# Shaping a minibinder against a Flavobacterium PglD domain

An isoleucine stands out from a strand near the end of the target, offering an oily patch to the helix that lies across it. The target is a PglD N-terminal domain-containing protein from Flavobacterium, and the binder is a helical minibinder of 94 residues. All structures and binding outcomes here are predictions from modeled complexes, not measurements.

Target sequence: MLNFDKKIAVFGTGGLAKDVFYCLKDIFKANNISIYDQVIFVDKEKTSENYFLNCPLLVENDFISDDFQIVLAIGNPNIRKRLVSGLSKNTFFPTIIHPTVLLNETANVGKGVIILQNSVISCDVTIGDFTIVDRAVQVGHDCNISNFVHLSPASVLSGNVNLHACVEIGTNASLKQNIEIVEETVIGMGAVVVKSITEKGTYIGNPVKKLK

Starting binder sequence: SELEQRLEDYEMLLEAVEGYLELLEEAENRKDLKAANEAGGEELEEAPESVRPFVLYLAEKAEIDGDDKELVLDDVEEVRDYAKEEIAEIEAQL

That isoleucine is I204. Helix 3 of the binder covers it and runs on past the target's M189, T171, E168 and N76. Helix 4 lies beside the target's L211 and K212, while helix 2 reaches its D43.

Every mutation is in the binder. Each variant is made from, and compared with, the template, meaning the best design so far.

## 1. Y57R

What happens when arginine replaces a tyrosine in helix 3?

Result: The variant is predicted to bind far worse. Y57 rests against the target's T202, I204 and L211, whereas with R57 the complex has no reliable modeled arrangement. A charged group is probably a poor substitute for a ring on this largely nonpolar surface.

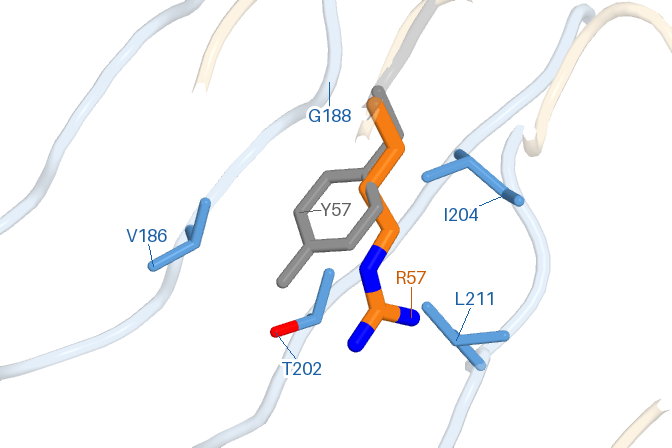
Y57R, laid onto the earlier design's pose near target T202, I204 and L211, with the old side chain gray, the new one orange and target residues blue. Here and below, any dashes link polar atoms that lie close in one sampled model; only those that persist from model to model count as bonds in the text.

## 2. E60D

How does a shorter acid fare in helix 3?

Result: Computed binding goes up. D60 keeps the hydrogen bonds to the side chain and backbone of target T171, along with the contact with M189, but gives up those with S152 and G170. Elsewhere, binder L71 gains contact with target I79. Aspartate may hold T171 with less flexibility to lose. E60D joins the template.

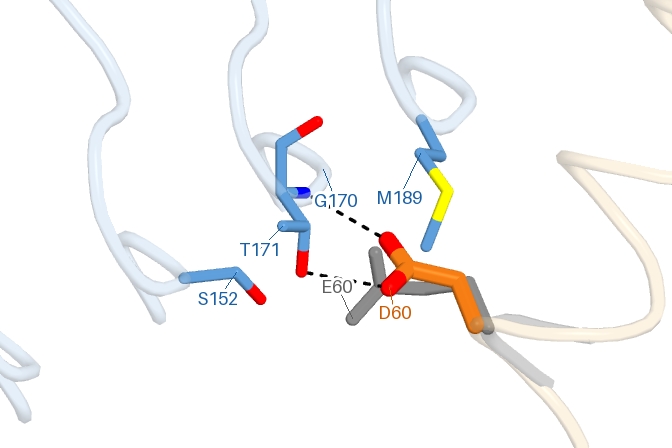
E60D beside target S152, G170, T171 and M189.

## 3. F54A and V72M

What comes of trimming a ring from helix 3 while lengthening a side chain in helix 4?

Result: The pair is predicted to strengthen binding. F54 leans on target I204 and L211, while A54 only grazes I204. Position 72 has no lasting target contact with either side chain. Less bulk might let the helix settle more comfortably, but neither mutation can be credited alone. Both are carried forward.

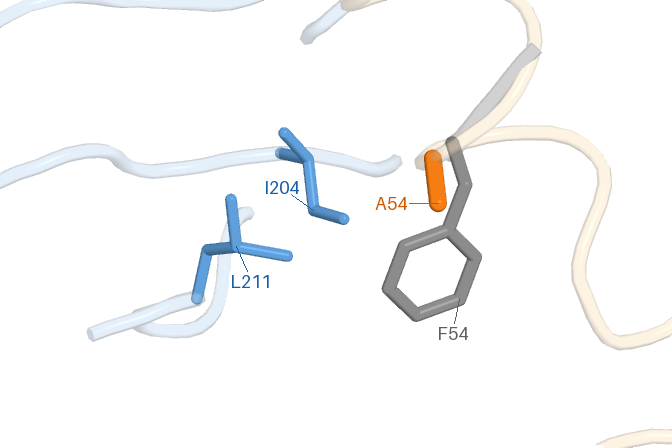
F54A next to target I204 and L211.

## 4. A54Y and A92E

What if position 54 takes a ring again, and the end of helix 4 takes an acid?

Result: This variant is predicted to bind worse. Y54 restores contact with target I204 and L211, and position 92 stays clear of the target. The outcome fits a preference for a small residue at 54, although A92E could contribute. Touching more of the target does not guarantee a better fit.

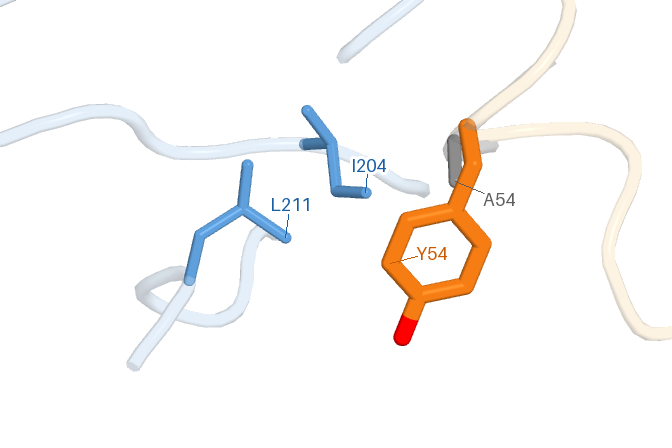
A54Y with target I204 and L211.

## 5. P53Y and E78W

How does the binder respond to new aromatic residues in helices 3 and 4?

Result: Computed binding goes down. Y53 meets target I204 and G205, as the proline does. Binder E78 hydrogen-bonds to target T202 and touches L211, but W78 trades these for contact with K212. Either the lost proline or the lost grip on T202 could be responsible.

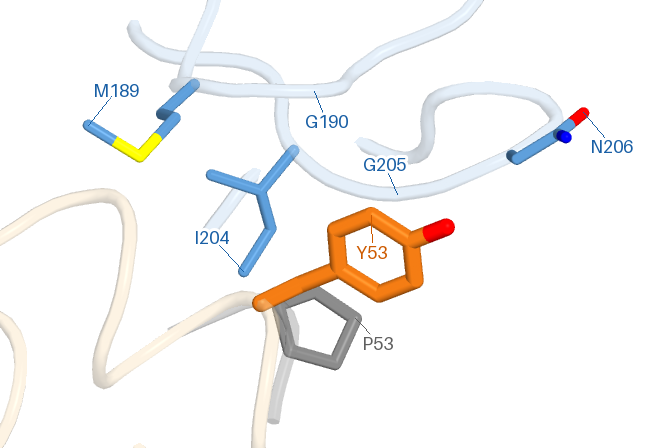
P53Y near target M189, I204, G205 and N206.

## 6. R30L and A54K

What follows from removing a positive charge in helix 2 and adding one in helix 3?

Result: Together they are predicted to weaken binding greatly. R30 forms a salt bridge with target D43 and a hydrogen bond with T13, and L30 keeps neither. K54 brings a long, charged side chain against the nonpolar I204 and L211. Both changes are plausible costs, and their shares cannot be separated.

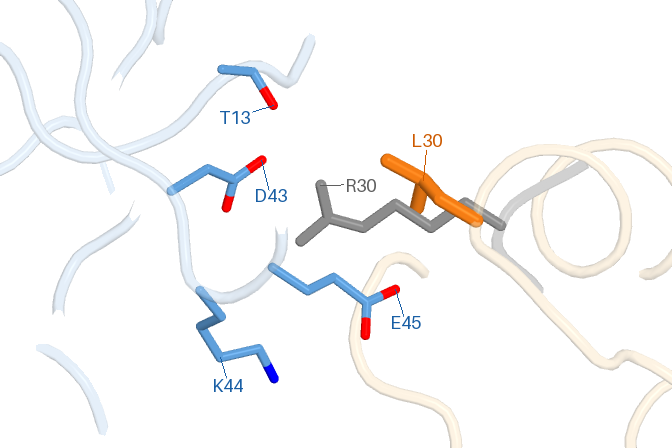
R30L facing target T13, D43, K44 and E45.

## 7. P53V

What does valine do in place of the proline in helix 3?

Result: It is predicted to weaken binding. V53 touches the same target residues, I204 and G205, so the contacts do not explain the drop. With the tyrosine variant also faring worse, proline's compact ring or its constraint on the backbone may be what matters.

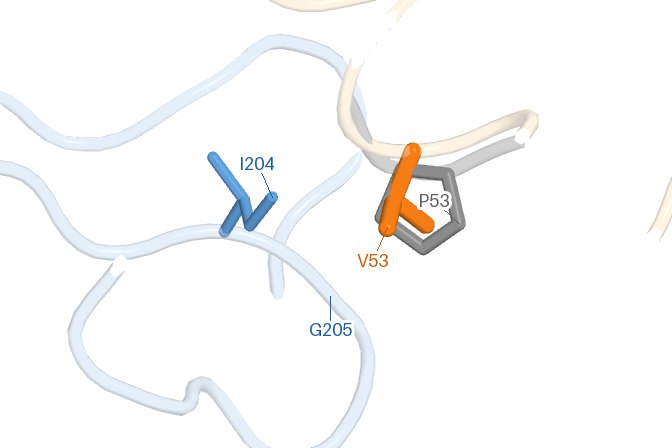
P53V against target I204 and G205.

## 8. V79F

How does a larger hydrophobic residue fare in the middle of helix 4?

Result: Computed binding goes down sharply. Binder V79 just brushes target L211, and F79 presses against it. Binder Y57 gains contact with target V186, but binder E78 loses its hydrogen bond to T202 and its contact with L211. The ring seems to make room for itself at its neighbor's expense.

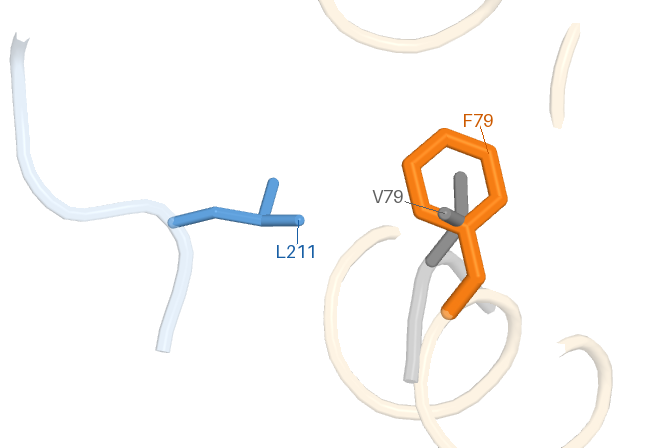
V79F beside target L211.

## 9. L71Y

What changes when tyrosine replaces a leucine early in helix 4?

Result: Predicted binding is about the same. L71 touches target I79, and Y71 extends that contact to the target's N76 and N78. The wider footprint brings no clear benefit, so the template keeps leucine.

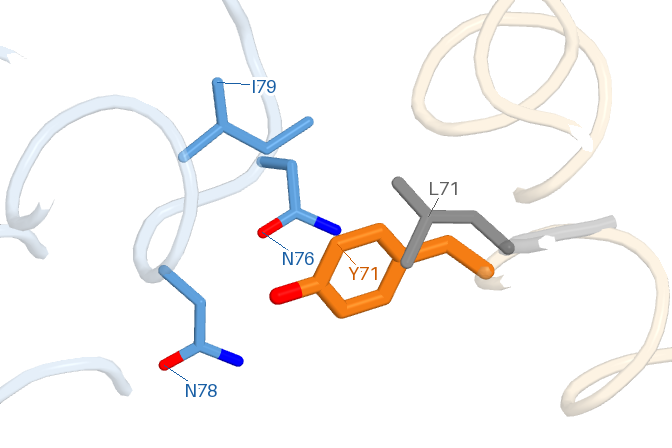
L71Y near target N76, N78 and I79.

## 10. Y82L

What about the reverse swap, farther along helix 4?

Result: The variant is predicted to bind worse. Both Y82 and L82 lie against target L211. A broad ring may cover that leucine more fully, though the contacts alone do not settle the reason.

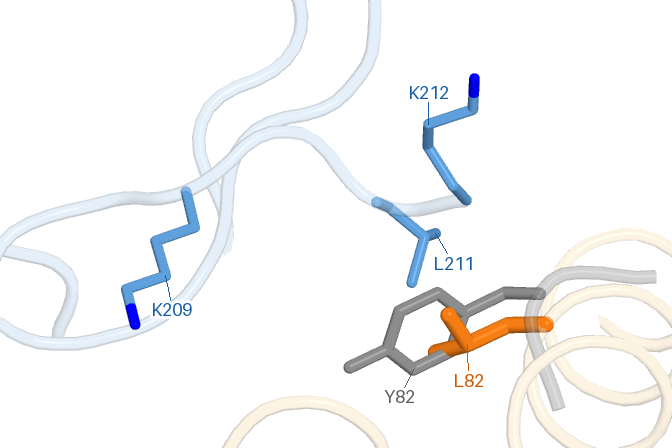
Y82L with target K209, L211 and K212.

## 11. Q5E and R6E

What is the effect of making helix 1 more acidic?

Result: Computed binding hardly moves. Neither position has a steady contact with the target before or after, which probably explains why the change in charge matters so little. The template is unchanged.

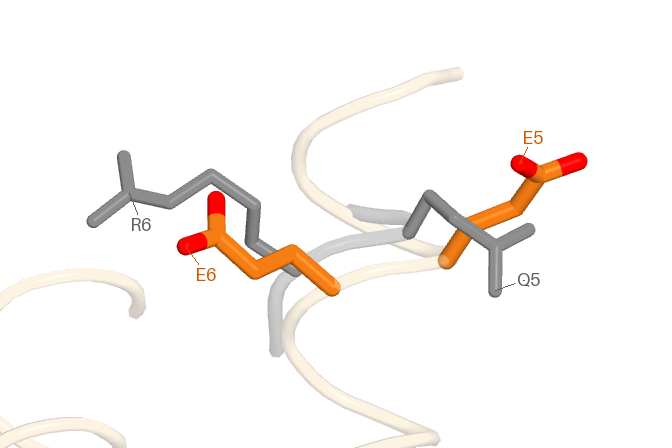
Q5E and R6E, with no target residue close enough to be drawn.

## 12. R30H and D60L

How does the binder fare with histidine in helix 2 and leucine in helix 3?

Result: It is predicted to bind far worse, and the complex can no longer be modeled with confidence. In the template, R30 engages target D43 and T13, while D60 hydrogen-bonds to T171. Histidine is shorter than arginine and mostly uncharged, and leucine's side chain cannot hydrogen-bond. Two polar anchors are probably lost together, so the blame cannot be divided.

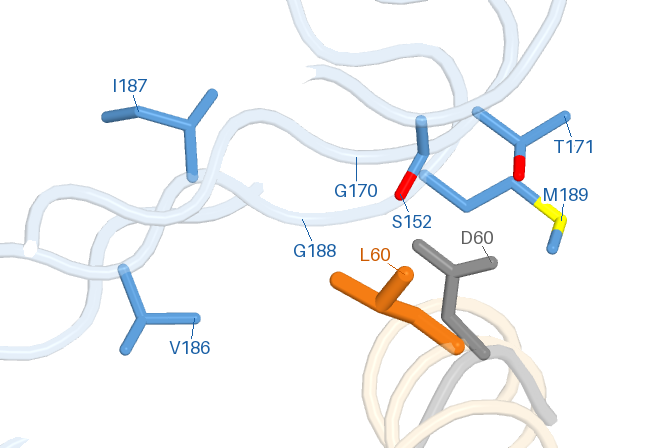
D60L near target S152, G170, T171 and M189.

## 13. E85D

What does shortening an acid do late in helix 4?

Result: Predicted binding stays roughly level. E85 forms a salt bridge with target K212, and D85 does not. Binder D81 takes up a bridge to the same lysine, which may make up for the loss. The template keeps E85.

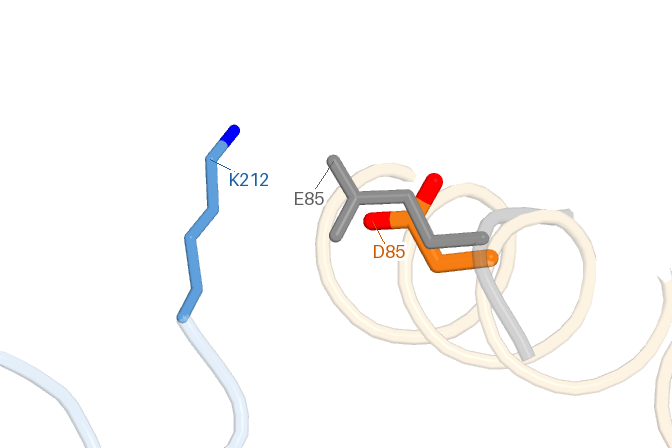
E85D beside target K212.

## 14. K61R

Does it matter which basic residue sits at position 61 of helix 3?

Result: Arginine is predicted to bind better. Both side chains form a salt bridge with target E168, so the partner is unchanged. Arginine's flat guanidinium group can engage both oxygens of a carboxylate, which may give a better geometry. K61R enters the template.

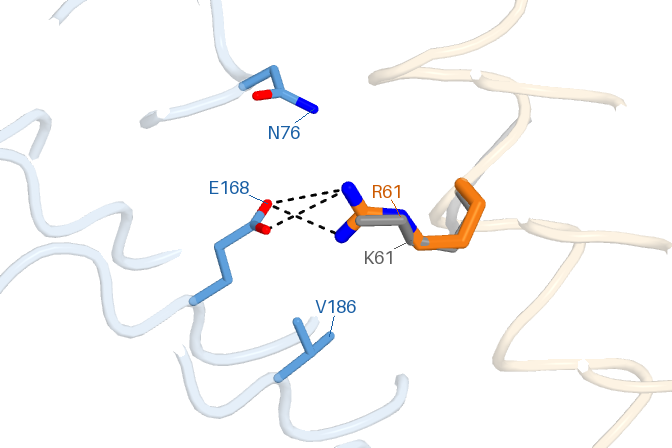
K61R with target N76, E168 and V186.

## 15. E78M

What happens when methionine replaces an acid in helix 4?

Result: Computed binding is essentially unchanged. M78 loses the hydrogen bond to target T202 but still lies along T202, L211 and K212. Elsewhere, binder R30 gains a hydrogen bond to target T13. A slender side chain that fills this space may matter more than the bond itself. The template retains E78.

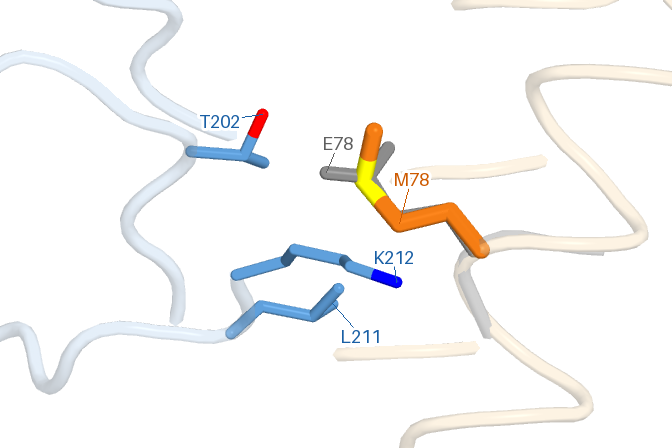
E78M among target T202, L211 and K212.

## 16. E63G and E78W

How does glycine in helix 3 combine with tryptophan in helix 4?

Result: The combination is predicted to weaken binding. W78 touches target T202 and K212, but loses the hydrogen bond and the contact with L211. Binder D81 gains a salt bridge to K212. Position 63 has no steady target contact, though glycine can loosen a helix. Both W78 variants lose L211 at this position and fare worse, but neither isolates the tryptophan.

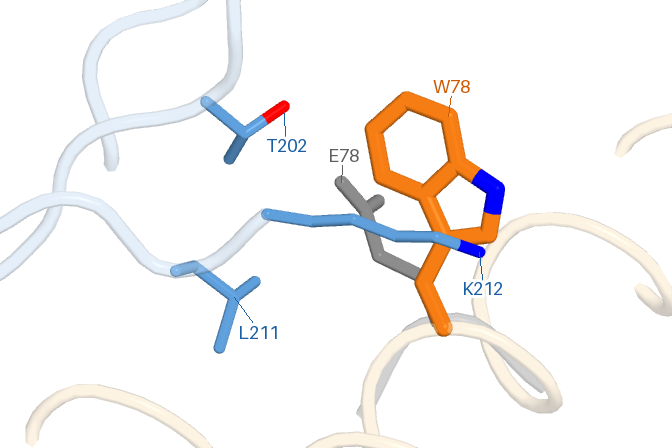
E78W next to target T202, L211 and K212.

## 17. Y57L and R61I

What do two branched, nonpolar residues do in helix 3?

Result: Computed binding goes down steeply. L57 still meets target T202 and I204, but with a smaller side chain, and I61 abandons the salt bridge to E168. Binder R30 gains a hydrogen bond to target T13. The missing bridge is a likely cost, and the missing ring may add to it.

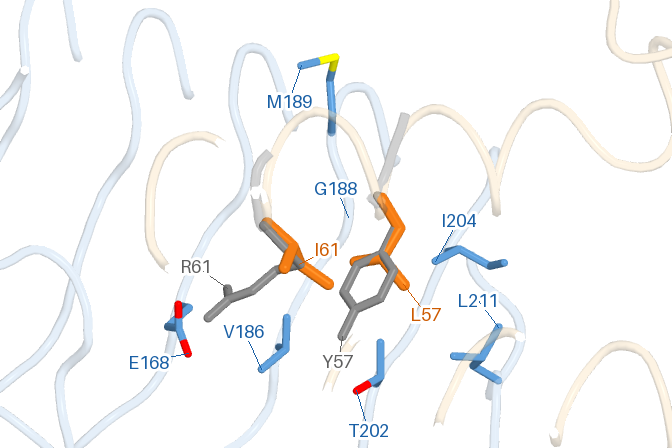
Y57L and R61I near target E168, V186, T202 and I204.

## The best design

The best design comes from variant 14 and carries F54A, E60D, K61R and V72M. It is predicted to bind far better than the starting binder, with a confidently modeled interface.

Final binder sequence: SELEQRLEDYEMLLEAVEGYLELLEEAENRKDLKAANEAGGEELEEAPESVRPAVLYLADRAEIDGDDKELMLDDVEEVRDYAKEEIAEIEAQL

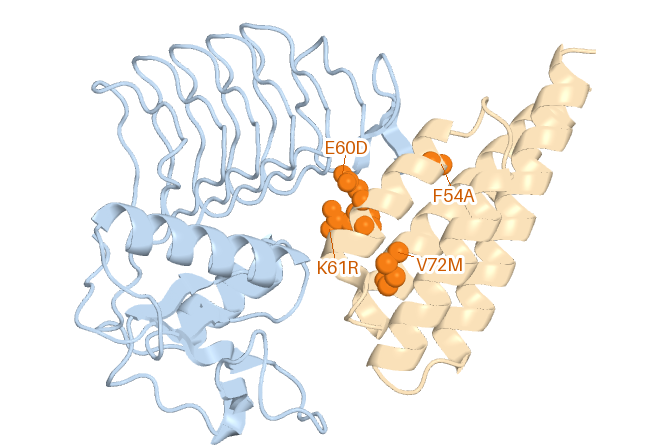
The final complex, with the target pale blue, the binder pale orange and the side chains that differ from the start as orange spheres.

## What this target wants

The predictions favor a close, uncrowded fit over the target's I204 and L211. The binder supplies it with proline at 53 and tyrosines at 57 and 82, and probably benefits from a small residue at 54. Position 78 accepts a long, slender side chain, either glutamate or methionine.

Around that patch, the predictions favor well-matched polar partners: a short acid at binder position 60 for target T171, arginine at 61 for E168 and, on less direct evidence, arginine at 30 for D43 and E45. Binder L56 against target M189, I64 and D65 at N76, and D68 paired with K44 also carry the modeled interface, though none is varied here.

The changes to avoid are a positive charge at 57, a bulky ring at 79 and replacement of P53. Large residues at 54, tryptophan at 78 and removal of the polar anchors also look unfavorable, but appear only in paired mutations. The substitutions tried at 5, 6, 71 and 85 make little difference to predicted binding.